Interviewer: How does a binder cover exposed aromatic and aliphatic side chains while accommodating the charged groups around them? That is the problem posed by this site on 60S ribosomal protein L22 from Helotiales.

The target sequence is: MPPKANKKGPSVKRKFVIDCKQPANDKIFDTAAFEKFLQDNLKVDGLKGNFGDKVTVTKDGESIKVETSVNSGHYLKYLTKKFLKKNQLRDWLRVVSTSKGVYELRFFNVVGDDAEEDDE

The starting minibinder, of 67 residues, is: SEENERYIAEFESLLDELGIREGADRIANQLIFPVRNGGARARRYYARRIRKDVRFLRKLLRKRLAQ

Computed backbone of the complex, before any changes:
């Protein structure tokens, strides 16, 4: 059986930030509850709560930092949208990718921003 | 319409009591305008949205006061 050509160590982790400051400052978003939701619902190898040394989720003020060797930004965006839906916030907030590995929760502008940014 | 105005008043009162200012206050004003000035479908849609948000804000206030 041939060896794997591209070896990556288990310590290679990508860093993601989910900036929750705007809605948390408006007191409609509970960042601590979002952190716990991620810790309870993020899947590794198809299993929830199976982080091991592959994933770390921490809260830093009103931002969530995720260090992961396995999960994609797309998956983290999906989970963030799921939390918003469960907490009745999808009508207030959208998840915007502001740069590589950085997501921000922003308020909808119902009148001045008619283009759908994301329909995922 | 009188029912809608009661919900709008409660909506605004809840936002003020919760200290909500920036983005959420702006969205609230954008929902109120079509309830007052829109056609029948828009009034019904946005009035329903305001009632949903009032229920959400009531829950949020209750949770905050329980702490």
């Amino acid at each position: 059986m041939p060896p794997k050509a591209n070896k990556k160590g288990p310590s290679v982790k990508r860093k993601f930030v989910i900036d929750c400051k705007q809605p948390a400052n408006d007191k409609i978003f509970d960042t601590a509850a979002f952190e716990k939701f991620l810790q309870d619902n993020l899947k590794v190898d198809g299993l929830k709560g199976n982080f091991g040394d592959k994933v770390t989720v921490t809260k830093d003020g009103e931002s969530i930092k995720v260090e992961t060797s396995v999960n994609s930004g797309h998956y983290l965006k999906y989970l963030t949208k799921k939390f918003l839906k469960k907490n009745q916030l999808r009508d207030w907030l959208r998840v915007v990718s502001t740069s590589k590995g950085v997501y921000e929760l922003r308020f909808f502008n119902v009148v001045g921003d008619d283009a759908e940014e994301d329909d995922e | 319409s009188e029912e809608n105005e009661r919900y709008i008043a409660e909506f605004e009162s809840l936002l003020d009591e919760l200290g909500i200012r920036e983005g959420a206050d702006r969205i609230a004003n954008q929902l109120i305008f079509p309830v007052r000035n829109g056609g029948a479908r828009a009034r019904r849609y946005y009035a329903r949205r305001i009632r949903k948000d009032v229920r959400f804000l009531r829950k949020l206030l209750r949770k905050r006061l329980a702490q």

Designer: It has to exclude water from nonpolar surfaces without leaving buried charges unpaired. None of these binders has been made or assayed, so every structure and outcome is a prediction. The starting design has no reliable placement on the target. Each variant is compared with its parent, the best design so far.

Interviewer: What do the binder mutations p.Arg49Met and p.Asp53Leu do?

Designer: They are predicted to diminish binding. Both replace charges on helix 3 with nonpolar groups, but neither parent nor variant docks convincingly, so contacts offer no explanation.

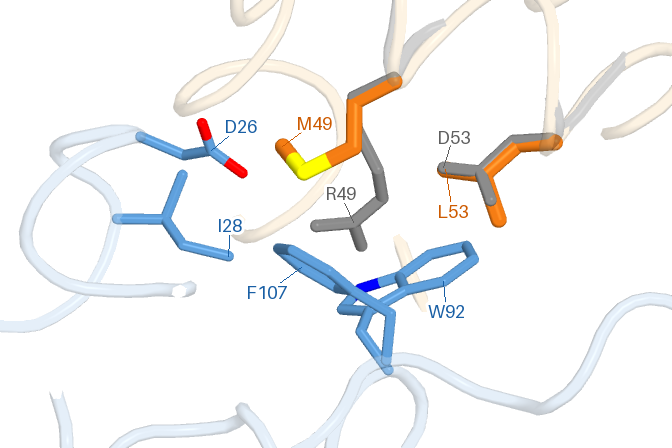
Mutations p.Arg49Met and p.Asp53Leu near target Ile28, Trp92 and Phe107, with the parent overlaid on the variant's pose, old side chains gray, new ones orange and target residues blue. Here and below, any dashes link polar atoms that lie close in one sampled model; the text goes by what most predictions agree on, which may be fewer bonds.

Interviewer: And p.Gln30Phe with p.Arg49Tyr?

Designer: That pair is computed to be unfavorable. Adding aromatic rings to helices 2 and 3 leaves the binding mode uncertain.

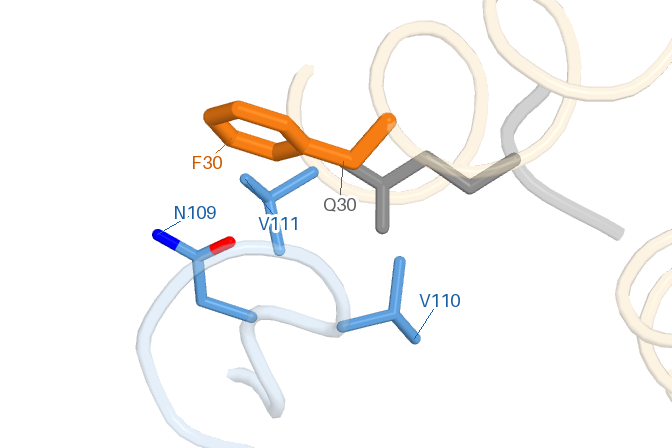
Mutation p.Gln30Phe beside target Asn109, Val110 and Val111.

Interviewer: What about p.Glu22Tyr, p.Gln30Tyr and p.Phe56Ile?

Designer: Together they are predicted to be deleterious. They alter a loop and helices 2 and 3, again without a trustworthy complex to interpret. The starting design remains the parent.

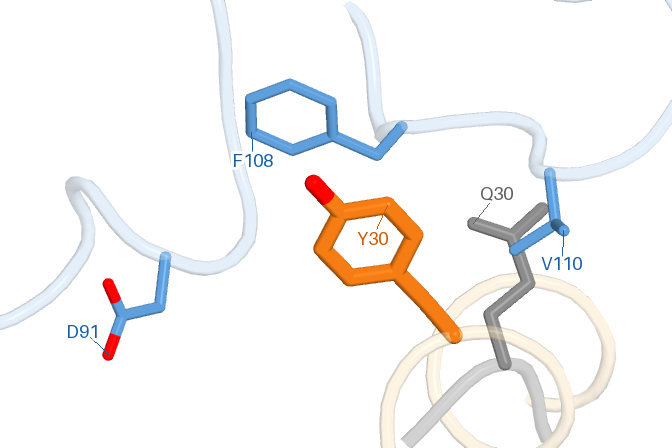
Mutation p.Gln30Tyr near target Asp91, Phe108 and Val110, with the parent overlaid on the variant's pose.

Interviewer: What comes of p.Ile27Val, p.Lys52Arg and p.Asp53Leu?

Designer: The modelled interface improves, and this variant becomes the parent. A defined pose emerges, with Val27 on binder helix 2 against target Trp92, Phe107 and Phe108. On helix 3, Arg52 forms a salt bridge with target Asp91, while Leu53 rests against Asp91 and Trp92. Leucine plausibly removes repulsion between acids and helps cover the tryptophan, though the three mutations share the credit.

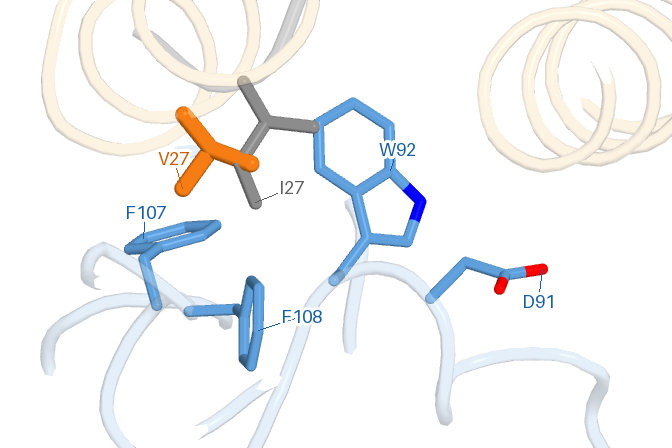
Mutation p.Ile27Val among target Asp91, Trp92, Phe107 and Phe108.

Interviewer: How does p.Arg49Gln fare?

Designer: It is predicted to diminish binding. Binder Arg49 hydrogen-bonds to the backbone of target Asp91 and forms salt bridges with Asp91 and Asp114. With the shorter, neutral glutamine, the pose becomes uncertain, suggesting that those interactions outweigh any repulsion from nearby target Arg94.

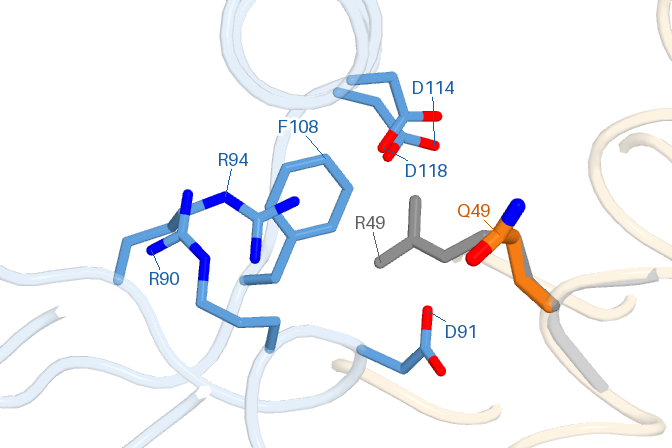
Mutation p.Arg49Gln, superimposed on the parent's pose, near target Asp91, Arg94 and Asp114.

Interviewer: And p.Phe11Leu with p.Pro34Leu?

Designer: They are predicted to boost binding greatly, and both are kept. On helix 1, Leu11 gives up the phenylalanine's contact with target Trp92. Leu34 reaches target Val110, where proline had no lasting contact, and removing proline may also steady helix 2. Elsewhere, binder Gln30 leaves target Asn109 and hydrogen-bonds to Val110's backbone, while binder Ala24 and Leu60 meet target Asp26 and Ile28, respectively. Neither mutation's contribution is isolated.

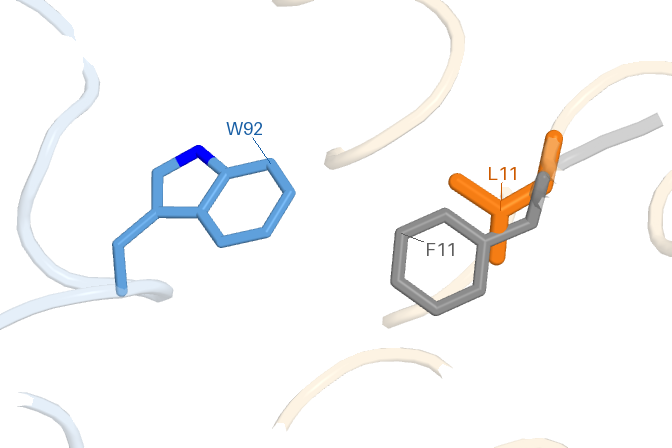
Mutation p.Phe11Leu with target Trp92.

Interviewer: What happens with p.Leu31Pro, p.Arg49Gly and p.Leu57Val?

Designer: The modelled interface deteriorates sharply, and no dependable pose remains. In the parent, Leu31 covers target Val110, Leu57 touches target Trp92, and Arg49 supplies its salt bridges. Proline and glycine probably destabilize the helices as well as removing useful side chains.

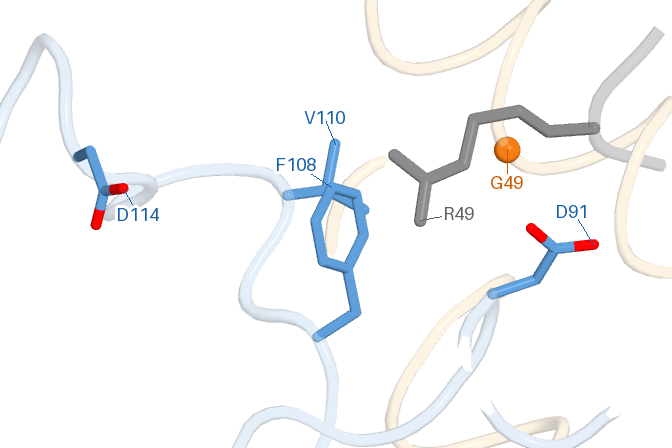
Mutation p.Arg49Gly near target Asp91, Phe108, Val110 and Asp114.

Interviewer: What about p.Gly23Val and p.Gln30Tyr?

Designer: They are computed to be highly unfavorable. The backbone of binder Gly23 hydrogen-bonds to target Asp26, and binder Gln30 bonds to target Val110's backbone. Bulkier residues may disrupt these close approaches, but the variant's placement is too uncertain to tell.

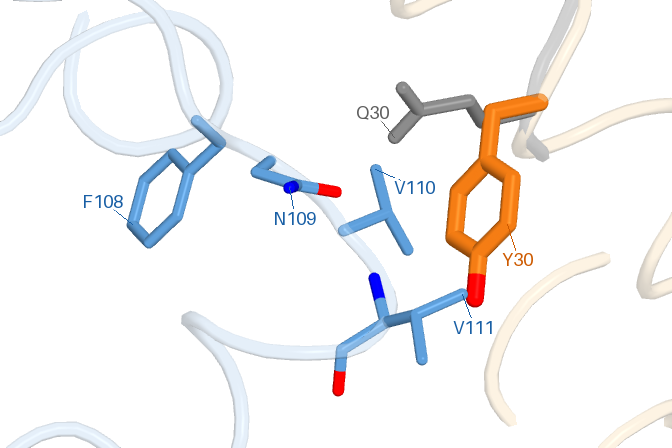
Mutation p.Gln30Tyr, superimposed on the parent's pose, near target Phe108, Asn109, Val110 and Val111.

Interviewer: And p.Ala24Met, p.Val27Ile and p.Leu34Pro?

Designer: This set of helix 2 mutations is predicted to be deleterious. Met24 loses packing against target Asp26, Ile27 trades target Phe108 for Val110, and Pro34 gives up Val110. Binder Arg49 also loses its bond to target Asp91's backbone and its salt bridge with Asp114, so the disturbance extends to helix 3.

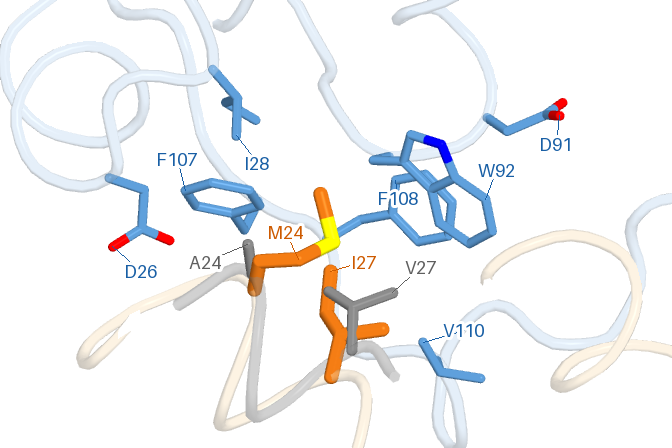
Mutations p.Ala24Met and p.Val27Ile near target Asp26, Trp92, Phe107, Phe108 and Val110.

Interviewer: How do p.Glu22Arg and p.Arg52Met compare with the parent?

Designer: The modelled interface deteriorates. Either residue at binder position 22 only grazes target Asn25 and Asp26, while Met52 cannot keep the salt bridge with target Asp91. That loss is a likely cause, although binder Arg64 also loses a hydrogen bond to target Lys27's backbone.

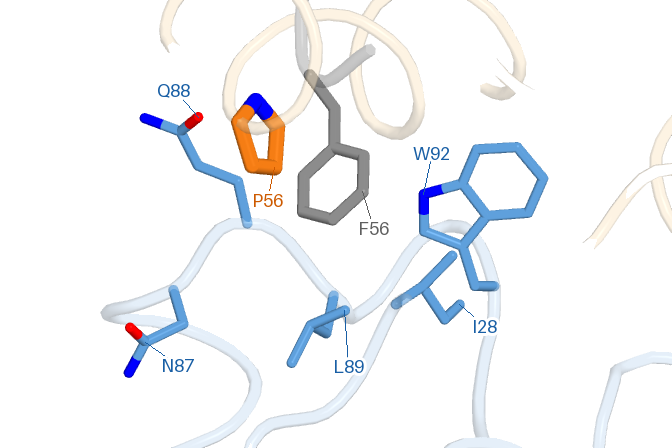
Mutation p.Glu22Arg beside target Asn25 and Asp26.

Interviewer: Also from that parent, and preceding that pair in order, what do p.Glu22Gly, p.Ala24Leu and p.Phe56Pro do?

Designer: They are predicted to diminish binding severely, and the pose is no longer reliable. Binder Phe56 lies across target Ile28, Gln88, Leu89 and Trp92. Proline removes that ring and may bend helix 3, while Leu24 may crowd the spot where alanine meets target Asp26, Trp92 and Phe107.

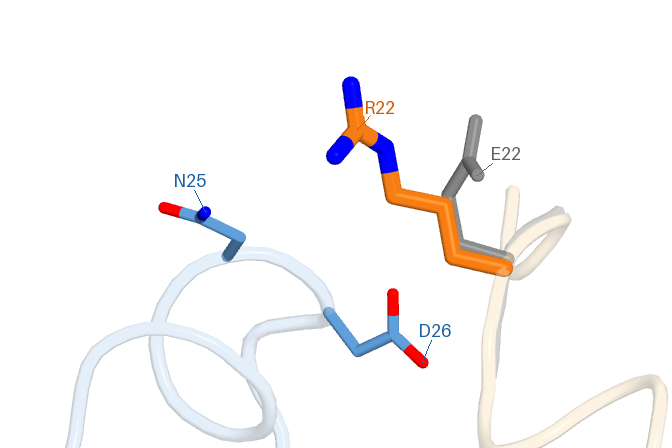
Mutation p.Phe56Pro, superimposed on the parent's pose, near target Ile28, Gln88, Leu89 and Trp92.

Interviewer: What does p.Val27Ile do alone?

Designer: It is computed to be unfavorable. Isoleucine keeps target Trp92 and Phe107 but again exchanges Phe108 for Val110. Its extra carbon seems to fit this aromatic patch less well.

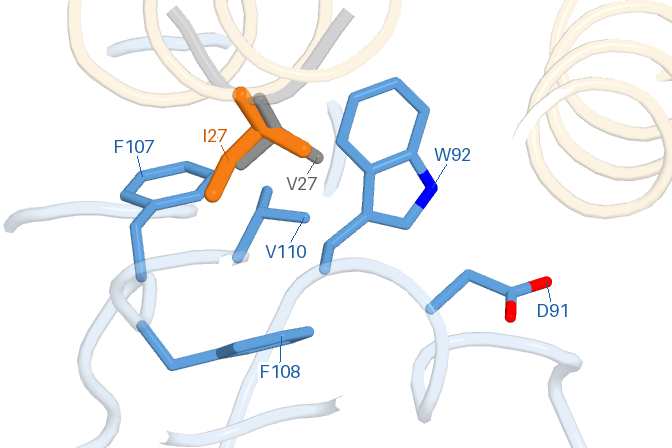
Mutation p.Val27Ile among target Trp92, Phe107, Phe108 and Val110.

Interviewer: And p.Glu22Gly alone?

Designer: It is predicted to be beneficial and is carried forward. Where glutamate merely brushes the target, glycine makes a backbone hydrogen bond to target Asp26. Greater loop flexibility and the removal of a negative charge near that aspartate could both contribute.

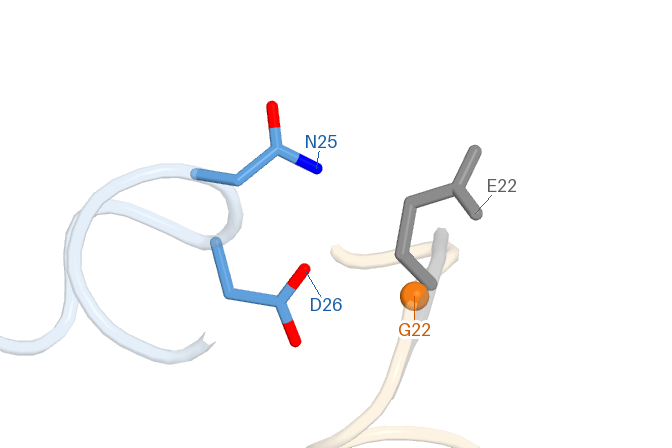
Mutation p.Glu22Gly beside target Asn25 and Asp26.

Interviewer: What about p.Ala24Val?

Designer: The modelled interface deteriorates markedly. Valine touches target Ile28 and Phe107 but loses alanine's packing against Asp26 and Trp92, and binder Gly22 loses its hydrogen bond. A side chain branching so near the backbone probably keeps helix 2 from seating closely.

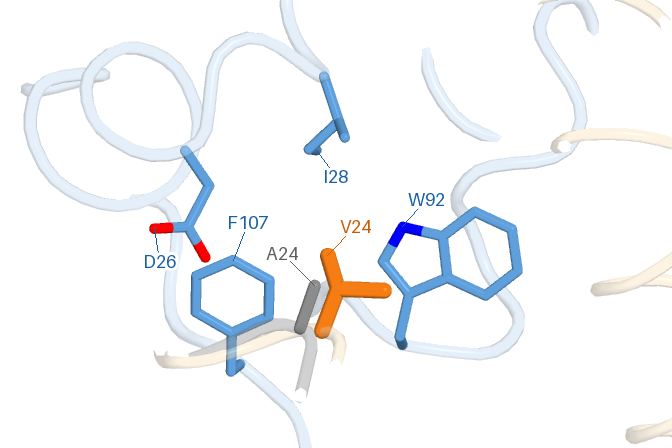
Mutation p.Ala24Val among target Asp26, Ile28, Trp92 and Phe107.

Interviewer: What follows from p.Asp25Arg, p.Phe33Tyr and p.Gly39Ser?

Designer: They are predicted to boost binding, and all three join the parent. Binder position 25 still only skims target Asp26, positions 33 and 39 make no persistent contact, and Val27 loses target Phe108. Reversing a charge near Asp26 might help, but the contacts do not explain the gain.

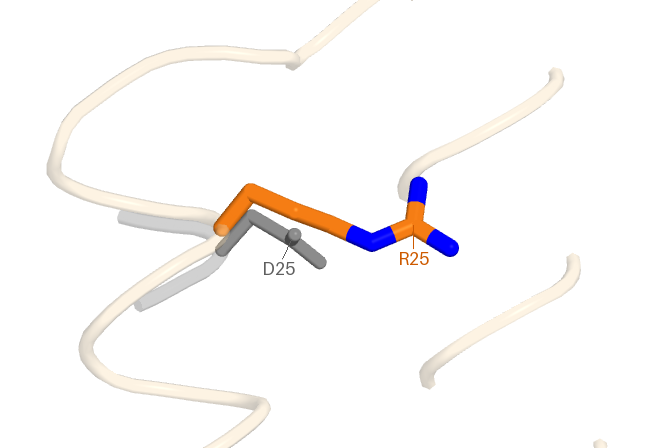
Mutation p.Asp25Arg, with no target residue close enough to draw.

Interviewer: And p.Arg21Leu with p.Leu60Phe?

Designer: These are predicted to be strongly deleterious. Loop position 21 loses its faint contact with target Asp26, while Phe60 on helix 3 touches target Lys27 as well as Ile28. Lost charge attraction or crowding is possible, but the size of the decline is unexplained.

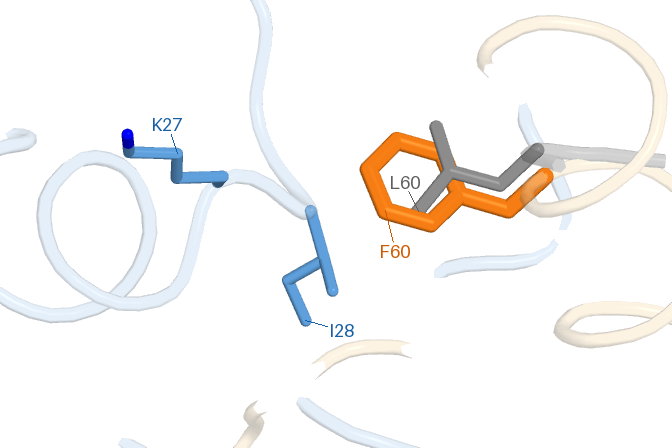
Mutation p.Leu60Phe beside target Lys27 and Ile28.

Interviewer: How does p.Ala24Met fare by itself?

Designer: It is computed to be unfavorable. Methionine keeps the backbone bond to target Asp26 but stops packing against it. Binder Val27 loses target Trp92, and binder Arg52 and Leu53 lose packing against target Asp91. This position appears to need a small residue, with flexible methionine better tolerated than branched valine.

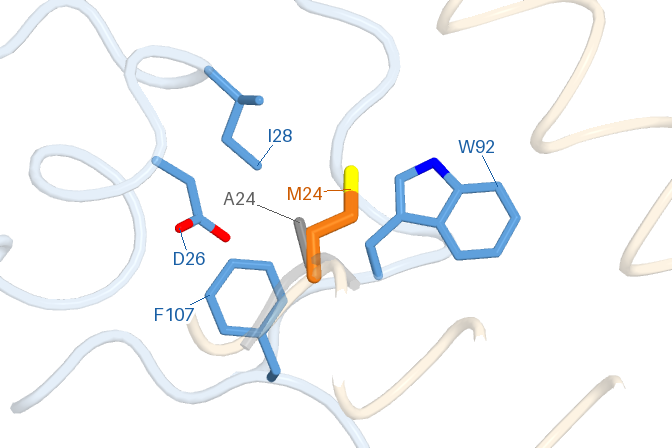
Mutation p.Ala24Met among target Asp26, Ile28, Trp92 and Phe107.

Interviewer: Which design is best overall?

Designer: The one carrying p.Phe11Leu, p.Glu22Gly, p.Asp25Arg, p.Ile27Val, p.Phe33Tyr, p.Pro34Leu, p.Gly39Ser, p.Lys52Arg and p.Asp53Leu. Its interface is confidently modelled, and its predicted binding far exceeds that of the start.

Its sequence is: SEENERYIAELESLLDELGIRGGARRVANQLIYLVRNGSARARRYYARRIRRLVRFLRKLLRKRLAQ

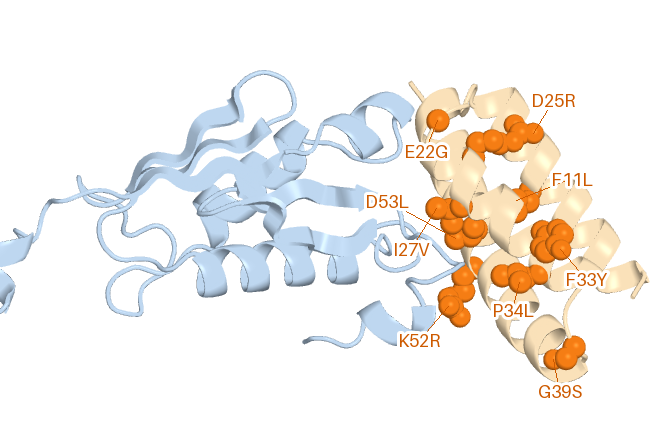
The final complex, with the target pale blue, the binder pale orange and side chains that differ from the start as orange spheres.

Interviewer: So what does this target want from a binder?

Designer: The predictions favor nonpolar cover for target Trp92 and its neighbors Ile28 and Phe107, supplied by binder Ala24, Val27, Leu53, Phe56, Leu57 and Leu60. Binder Gly22, Gly23 and Ala24 stay small and offer their backbone to target Asp26. Target Val110 takes packing from binder Leu31, Leu34 and Tyr46, and a hydrogen bond to its backbone from Gln30. Arginines at binder positions 49 and 52 pair with target Asp114 and Asp91, respectively.

They disfavor enlarging positions 24 or 27 and neutralizing Arg49. Prolines within the contacting helices and aromatic rings at positions 30 or 60 also look best avoided, although that evidence comes only from combined mutations.